User: A methionine, flanked by acidic residues, lies at the heart of a site on SH3 and multiple ankyrin repeat domains 2-like, from Paramuricea clavata.

The target sequence: MTTSLPSIHSIPLPSTPQTTKPLPQLPIKPPPQTEEDKQAIYEAISRFPQDLSGLGVADVSRLLGYLNLSDYVQTFENELIDGMMLVGLDQESLESLGVKPFHCKKLLDFIGGWRPRA

The starting minibinder, of 73 residues: GPMTAEEEEEAIREIRRALRNMPAMSGRLRHLIRRMIRRILNRPPGSPPNERLVAIIQHFIRRIRERARRQAQ

Backbone model:
């Protein structure tokens, strides 16, 4: 809780996990601005595995960004939703996380293995 | 081997016990887990035990306990 107040950080943080970075390949992107941006997003979305259960929390945040669902990133991170948790969510679970009904279908289709094909 | 119905029932009892002992869990997350438990209990007659969903719930509980333990240090 207090770790969200960096100006009060007078004590050292816990030992930093070292330089090992799990899979921070794809940053959360802003909405696409050009056709090139749209194509890059399309390709990144297509590369997500069919089974999302192996994603970490940061990967789920990245996925939400690519799906233009970045409004939900903070809630998913606060609830520690990683890929294994994500694949267990149904419509009502997503709505309880605050996901609007229209957006639930997009995410559930993706969880179910649907991928856009160019 | 594959999870039996008896093992599924025991897992659900353990999960419910764990939920009672985790007051720091958010109400939202508690609701998600209760929803998943209801899906397991309401599975169609004759369908196999939902081993994957049980594992997902146990994963949730493990992650929350780990986070709570770190915050207590």
């Amino acid at each position: 809780m207090t770790t969200s107040l960096p100006s009060i950080h007078s004590i050292p943080l816990p030992s930093t996990p070292q330089t090992t970075k799990p899979l921070p390949q794809l940053p959360i992107k802003p909405p696409p601005q050009t056709e090139e941006d749209k194509q890059a997003i399309y390709e990144a979305i297509s590369r997500f595995p069919q089974d999302l259960s192996g994603l970490g929390v940061a990967d789920v945040s990245r996925l939400l960004g690519y799906l233009n669902l970045s409004d939900y990133v903070q809630t998913f991170e606060n609830e520690l939703i990683d890929g294994m948790m994500l694949v267990g969510l149904d419509q009502e679970s997503l709505e309880s996380l605050g996901v609007k009904p229209f957006h639930c279908k997009k995410l559930l289709d993706f969880i179910g293995g649907w991928r856009p094909r160019a | 081997g594959p999870m039996t119905a008896e093992e599924e029932e025991e897992a659900i009892r353990e999960i419910r016990r764990a939920l009672r002992n985790m007051p720091a869990m958010s109400g939202r997350l508690r609701h998600l887990i209760r929803r998943m438990i209801r899906r397991i209990l309401n599975r169609p007659p004759g369908s196999p035990p939902n081993e994957r969903l049980v594992a997902i719930i146990q994963h949730f509980i493990r992650r929350i306990r780990e986070r709570a333990r770190r915050q207590a240090q």

How do they meet?

Reply: The binder's second and third helices lie across the surface around that residue, target Met85. All structures and outcomes here are computed predictions, so real binding may differ.

User: Binder Ile56, in helix 3, rests against target Met84 and Met85. What does I56Y do?

Reply: It brings a large predicted loss. Tyrosine keeps both contacts and hydrogen-bonds to target Asp82, but binder Met36 and Arg39 lose their hold on target Gly88. The bulky ring probably shifts the neighbouring helix.

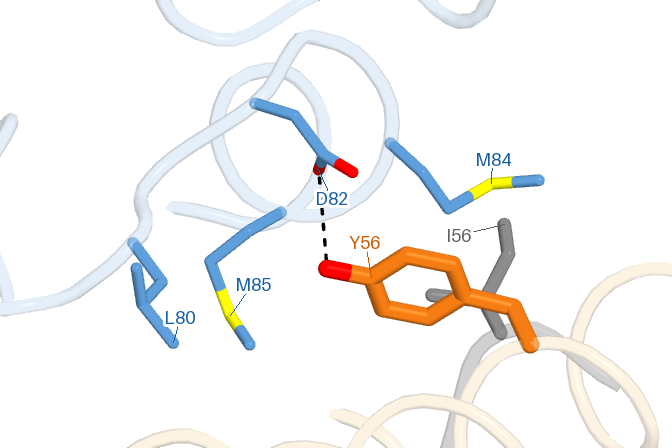
I56Y beside target Asp82, Met84 and Met85, with the old side chain gray, the new one orange and target residues blue. Only one of the repeated predictions is pictured each time, with dashes for its possible hydrogen bonds; the text counts only contacts that most of the models share.

User: Binder Arg52, in the same helix, forms a salt bridge with target Asp51. What about R52L?

Reply: Predicted binding is essentially unchanged, so the start remains the running best. Leucine finds no lasting partner, suggesting that this bridge contributes little.

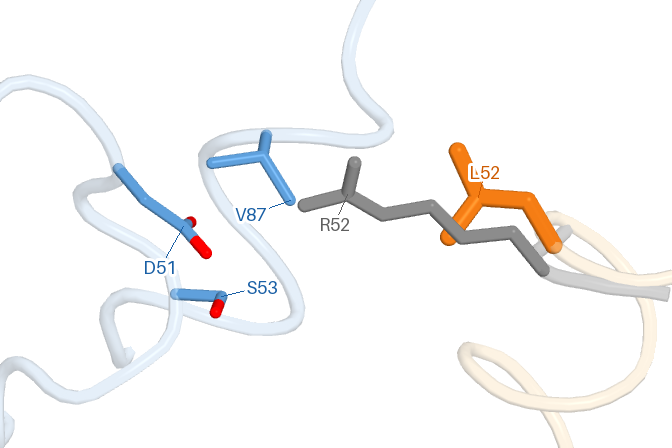
R52L with target Asp51, Ser53 and Val87.

User: In helix 2, binder Arg39 pairs with target Asp90 and hydrogen-bonds to the Gly88 backbone. How does R39D fare?

Reply: This design is predicted to bind far more weakly. Both interactions vanish, and the new negative charge sits near target Asp90, which likely repels it.

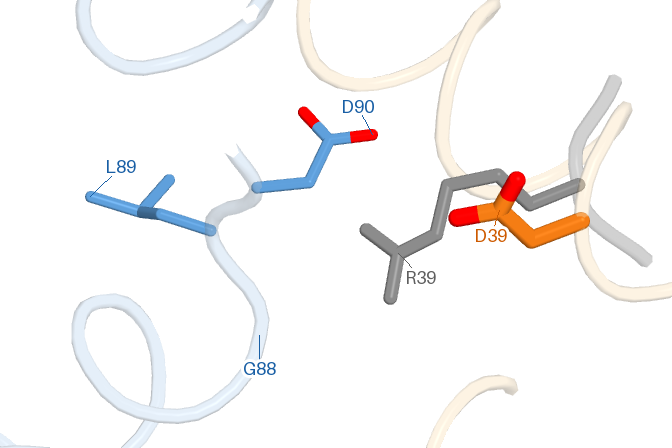
R39D with target Gly88, Leu89 and Asp90.

User: Binder His59, in helix 3, hydrogen-bonds to target Asp82 and touches Met84. What happens with H59R?

Reply: The replacement is predicted to weaken binding greatly. No reliable bound arrangement emerges, so contacts cannot explain why. Perhaps arginine is too long for this spot, despite its complementary charge.

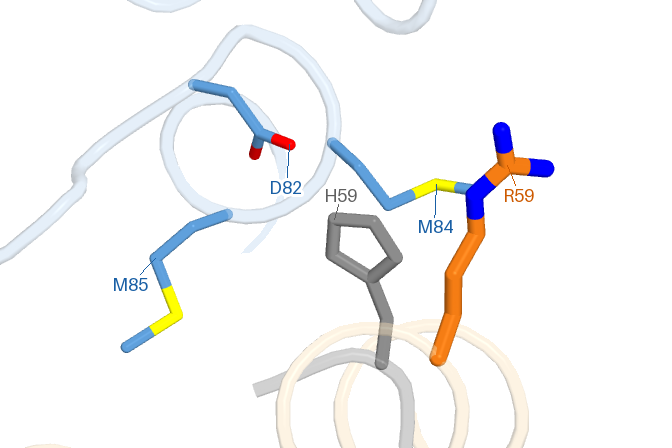
H59R with target Asp82, Met84 and Met85.

User: Next door, binder Phe60 lies against target Ile81 and Met85. And F60L?

Reply: That gives a predicted loss. Leucine reaches target Met85 but not Ile81, so it probably covers less of this hydrophobic patch.

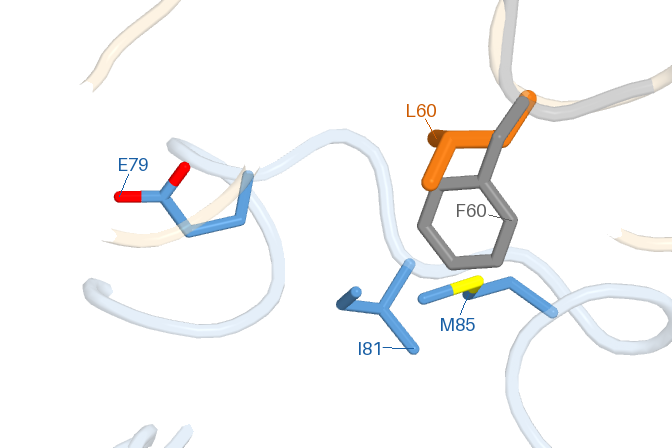
F60L with target Glu79, Ile81 and Met85.

User: What if binder His59, beside target Asp82 and Met84, undergoes H59D?

Reply: A large predicted loss follows, again without a dependable placement. Target Asp82 may repel aspartate, but since either charge fares badly, histidine's shape and hydrogen bonding seem to matter.

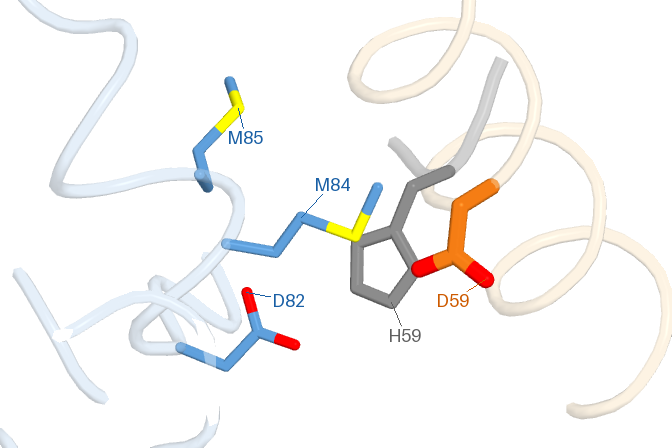
H59D with target Asp82, Met84 and Met85.

User: How about I56M, where the binder's isoleucine meets target Met84 and Met85?

Reply: It is predicted to bind much more weakly. Methionine trades target Met85 for Gly88, which binder Met36 no longer touches. Together with the tyrosine result, this suggests that compact, branched isoleucine fits especially well.

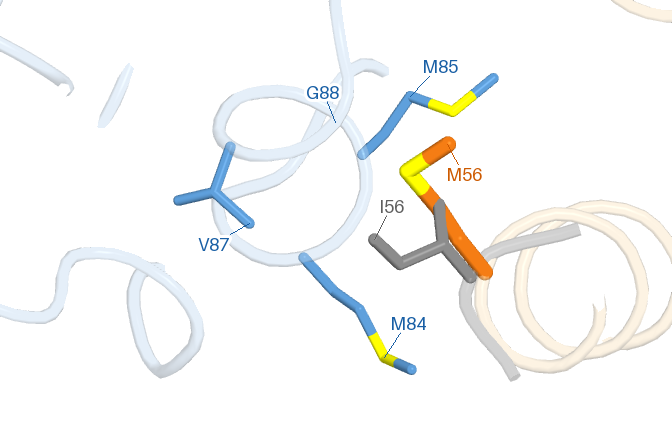
I56M with target Met84, Met85 and Gly88.

User: Binder Arg28, in helix 2, contacts target Glu79 and Leu97 and hydrogen-bonds to the Ser96 backbone. What does R28I do?

Reply: It is predicted to strengthen binding, and this design becomes the running best. Isoleucine retains only the contact with target Glu79 here, so the contacts do not explain the gain. A less flexible side chain may cost less to hold in place.

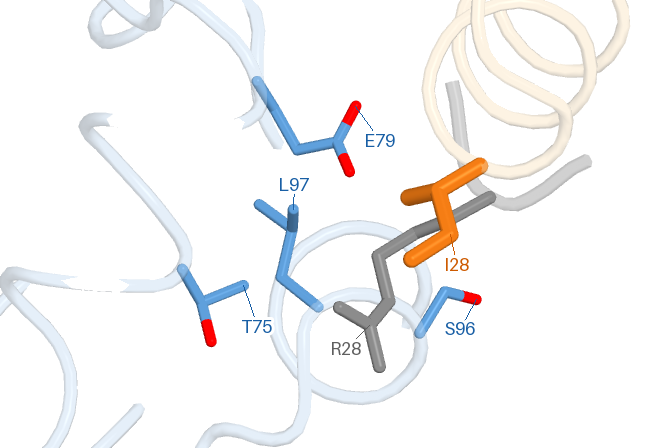
R28I with target Glu79, Ser96 and Leu97.

User: In that design, binder Met36 of helix 2 sits against target Met85 and Gly88. What comes of M36F?

Reply: The predicted loss is large. Phenylalanine keeps both contacts and adds target Leu89, while binder Leu29 meets target Glu79. The ring may fit awkwardly in this design, though the contacts reveal no clear cause.

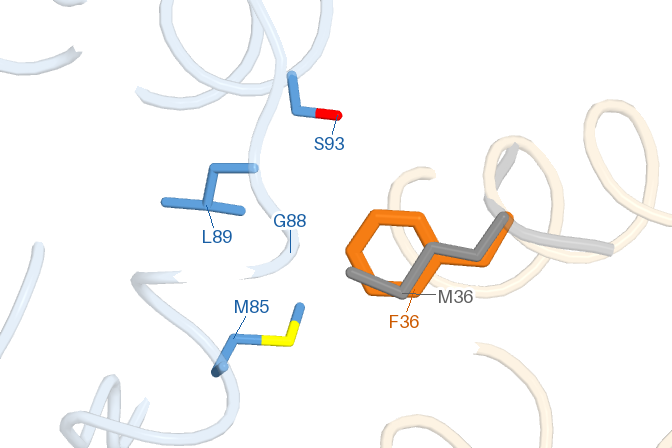
M36F with target Met85, Gly88 and Leu89.

User: Neighbouring binder Arg35 forms salt bridges with target Asp90 and Glu92. And R35H?

Reply: This design is predicted to bind more tightly, so R35H joins R28I in the running best. Histidine hydrogen-bonds to target Asp90 and still leans on Glu92. A compact polar contact may serve better than flexible salt bridges, which compete with water.

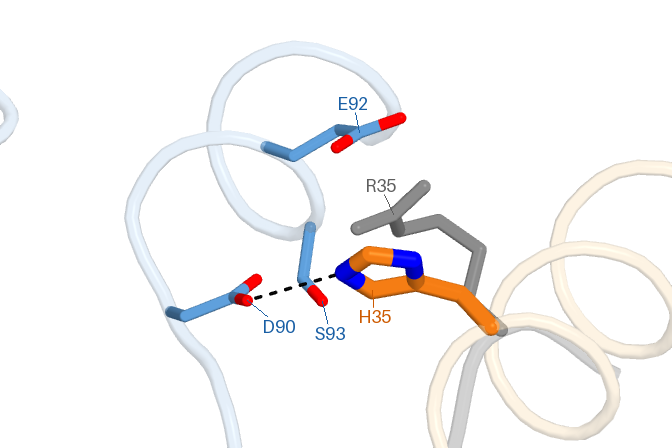
R35H with target Asp90, Glu92 and Ser93.

User: Binder Met36 still touches target Met85 and Gly88. How does M36L compare?

Reply: It is predicted to weaken binding. Leucine only grazes target Met85, Gly88 and Ser93, probably lacking methionine's reach. New contacts from binder Leu32 and His35 apparently do not compensate.

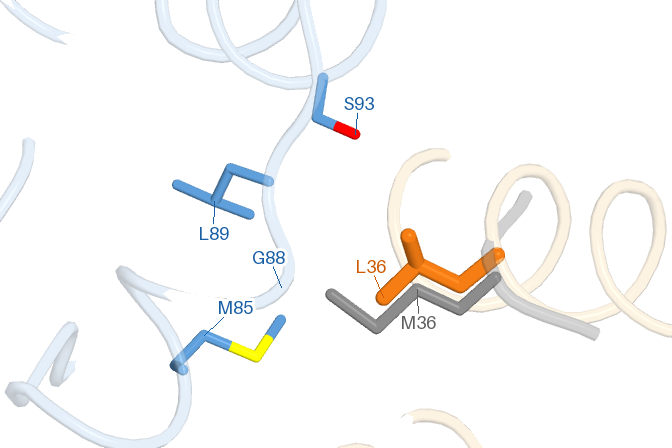
M36L with target Met85, Gly88 and Ser93.

User: In the running best, binder Ile28 now touches target Leu97 as well as Glu79. What about I28N?

Reply: The result is a large predicted loss. Asparagine hydrogen-bonds to target Glu79 but leaves Leu97, and binder His31 loses its hydrogen bond to target Ser96. Isoleucine and arginine's long stem both offer nonpolar surface, which this position seems to need.

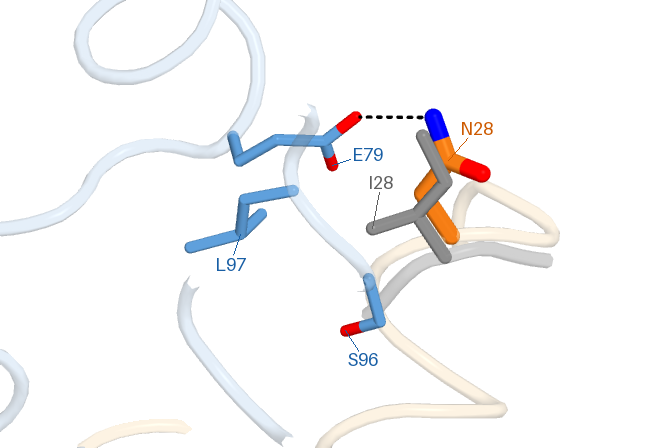
I28N with target Glu79, Ser96 and Leu97.

User: Binder Leu32, in helix 2, nestles among target Met85, Ser93 and Leu97. What happens with L32Y?

Reply: The design is predicted to bind far more weakly. Tyrosine meets target Leu89 and Ser93 but gives up Met85 and Leu97, and binder Met36 leaves target Gly88. Although binder His31 gains a hydrogen bond to target Glu92, the ring is probably too large to sit where leucine does.

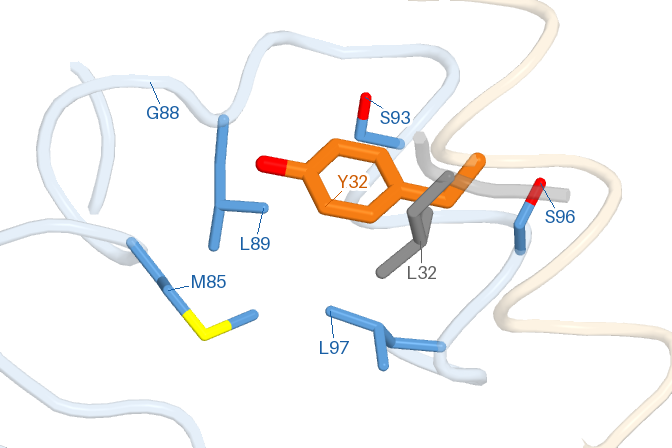
L32Y with target Met85, Leu89, Ser93 and Leu97.

User: Binder Arg67, in helix 3, lies against target Leu80. And R67T?

Reply: Predicted binding stays about level, and the running best keeps arginine. Threonine also touches target Leu80, so length and charge appear dispensable here.

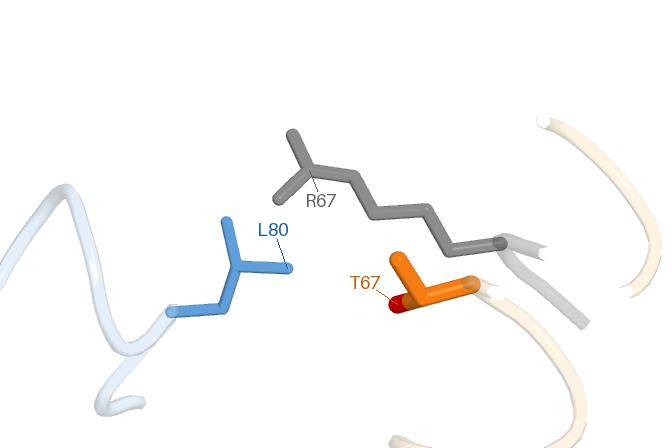
R67T with target Leu80.

User: Binder Leu29, in helix 2, just brushes target Glu79 and Met85. What does L29Q do?

Reply: It yields a predicted gain and enters the running best. Glutamine settles against target Glu79 and hydrogen-bonds to its backbone. That plausibly outweighs losing the links from binder His31 to target Ser96 and from binder Arg52 to target Asp51.

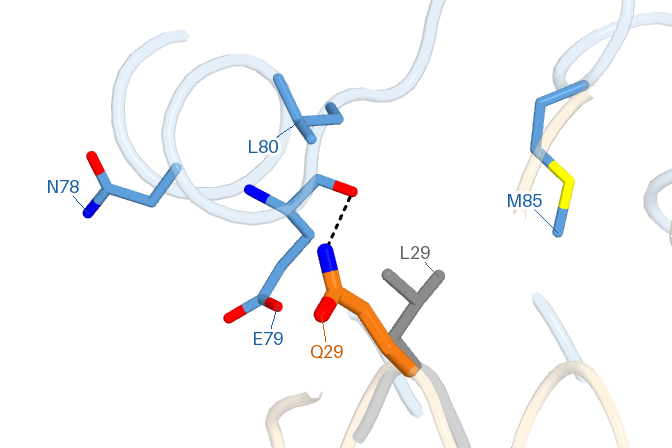
L29Q with target Asn78, Glu79 and Met85.

User: With binder His35 and Gln29 in place, Met36 still meets target Met85 and Gly88. How does M36F fare here?

Reply: There is no appreciable predicted change, so methionine stays. Phenylalanine holds the same contacts, and binder His31 regains its bond to target Ser96. The contrast with the earlier M36F design suggests that tolerance for the ring depends on its surroundings, though the roles of R35H and L29Q cannot be separated.

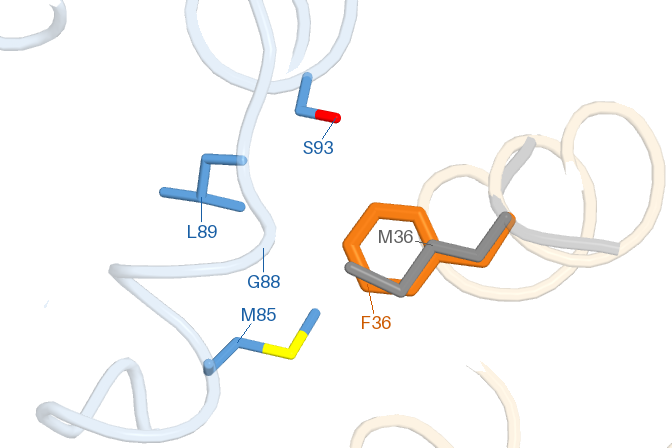
M36F with target Met85, Gly88, Leu89 and Ser93.

User: Which design is best overall?

Reply: The one carrying R28I, L29Q and R35H. It is predicted to bind much more tightly than the start, with a confidently modelled interface.

Its sequence: GPMTAEEEEEAIREIRRALRNMPAMSGIQRHLIRHMIRRILNRPPGSPPNERLVAIIQHFIRRIRERARRQAQ

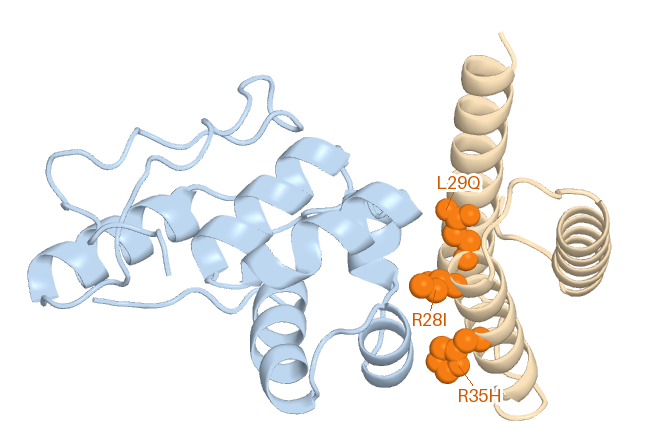
The whole final complex, with the target pale blue, the binder pale orange and the R28I, L29Q and R35H side chains as orange spheres.

User: What does this target want from a binder?

Reply: The predictions favor closely fitted hydrophobic side chains around target Met85: binder Leu32, Met36, Ile56 and Phe60, with nonpolar Ile28 near target Leu97. Around that core they favor polar partners for the target's acidic residues: binder Ser26 and Gln29 for Glu79, binder His35 and Arg39 for Asp90, and binder His59 and Arg63 for Asp82. Binder positions 52 and 67 appear more forgiving.

On the binder, the predictions argue against tyrosine at 32 or 56, methionine at 56, leucine at 36 or 60, asparagine at 28, arginine at 59, and negative charge at 39 or 59. Phenylalanine at 36 is at best tolerated. Overall, they favor a snug central fit over extra bulk, even when that bulk adds contacts.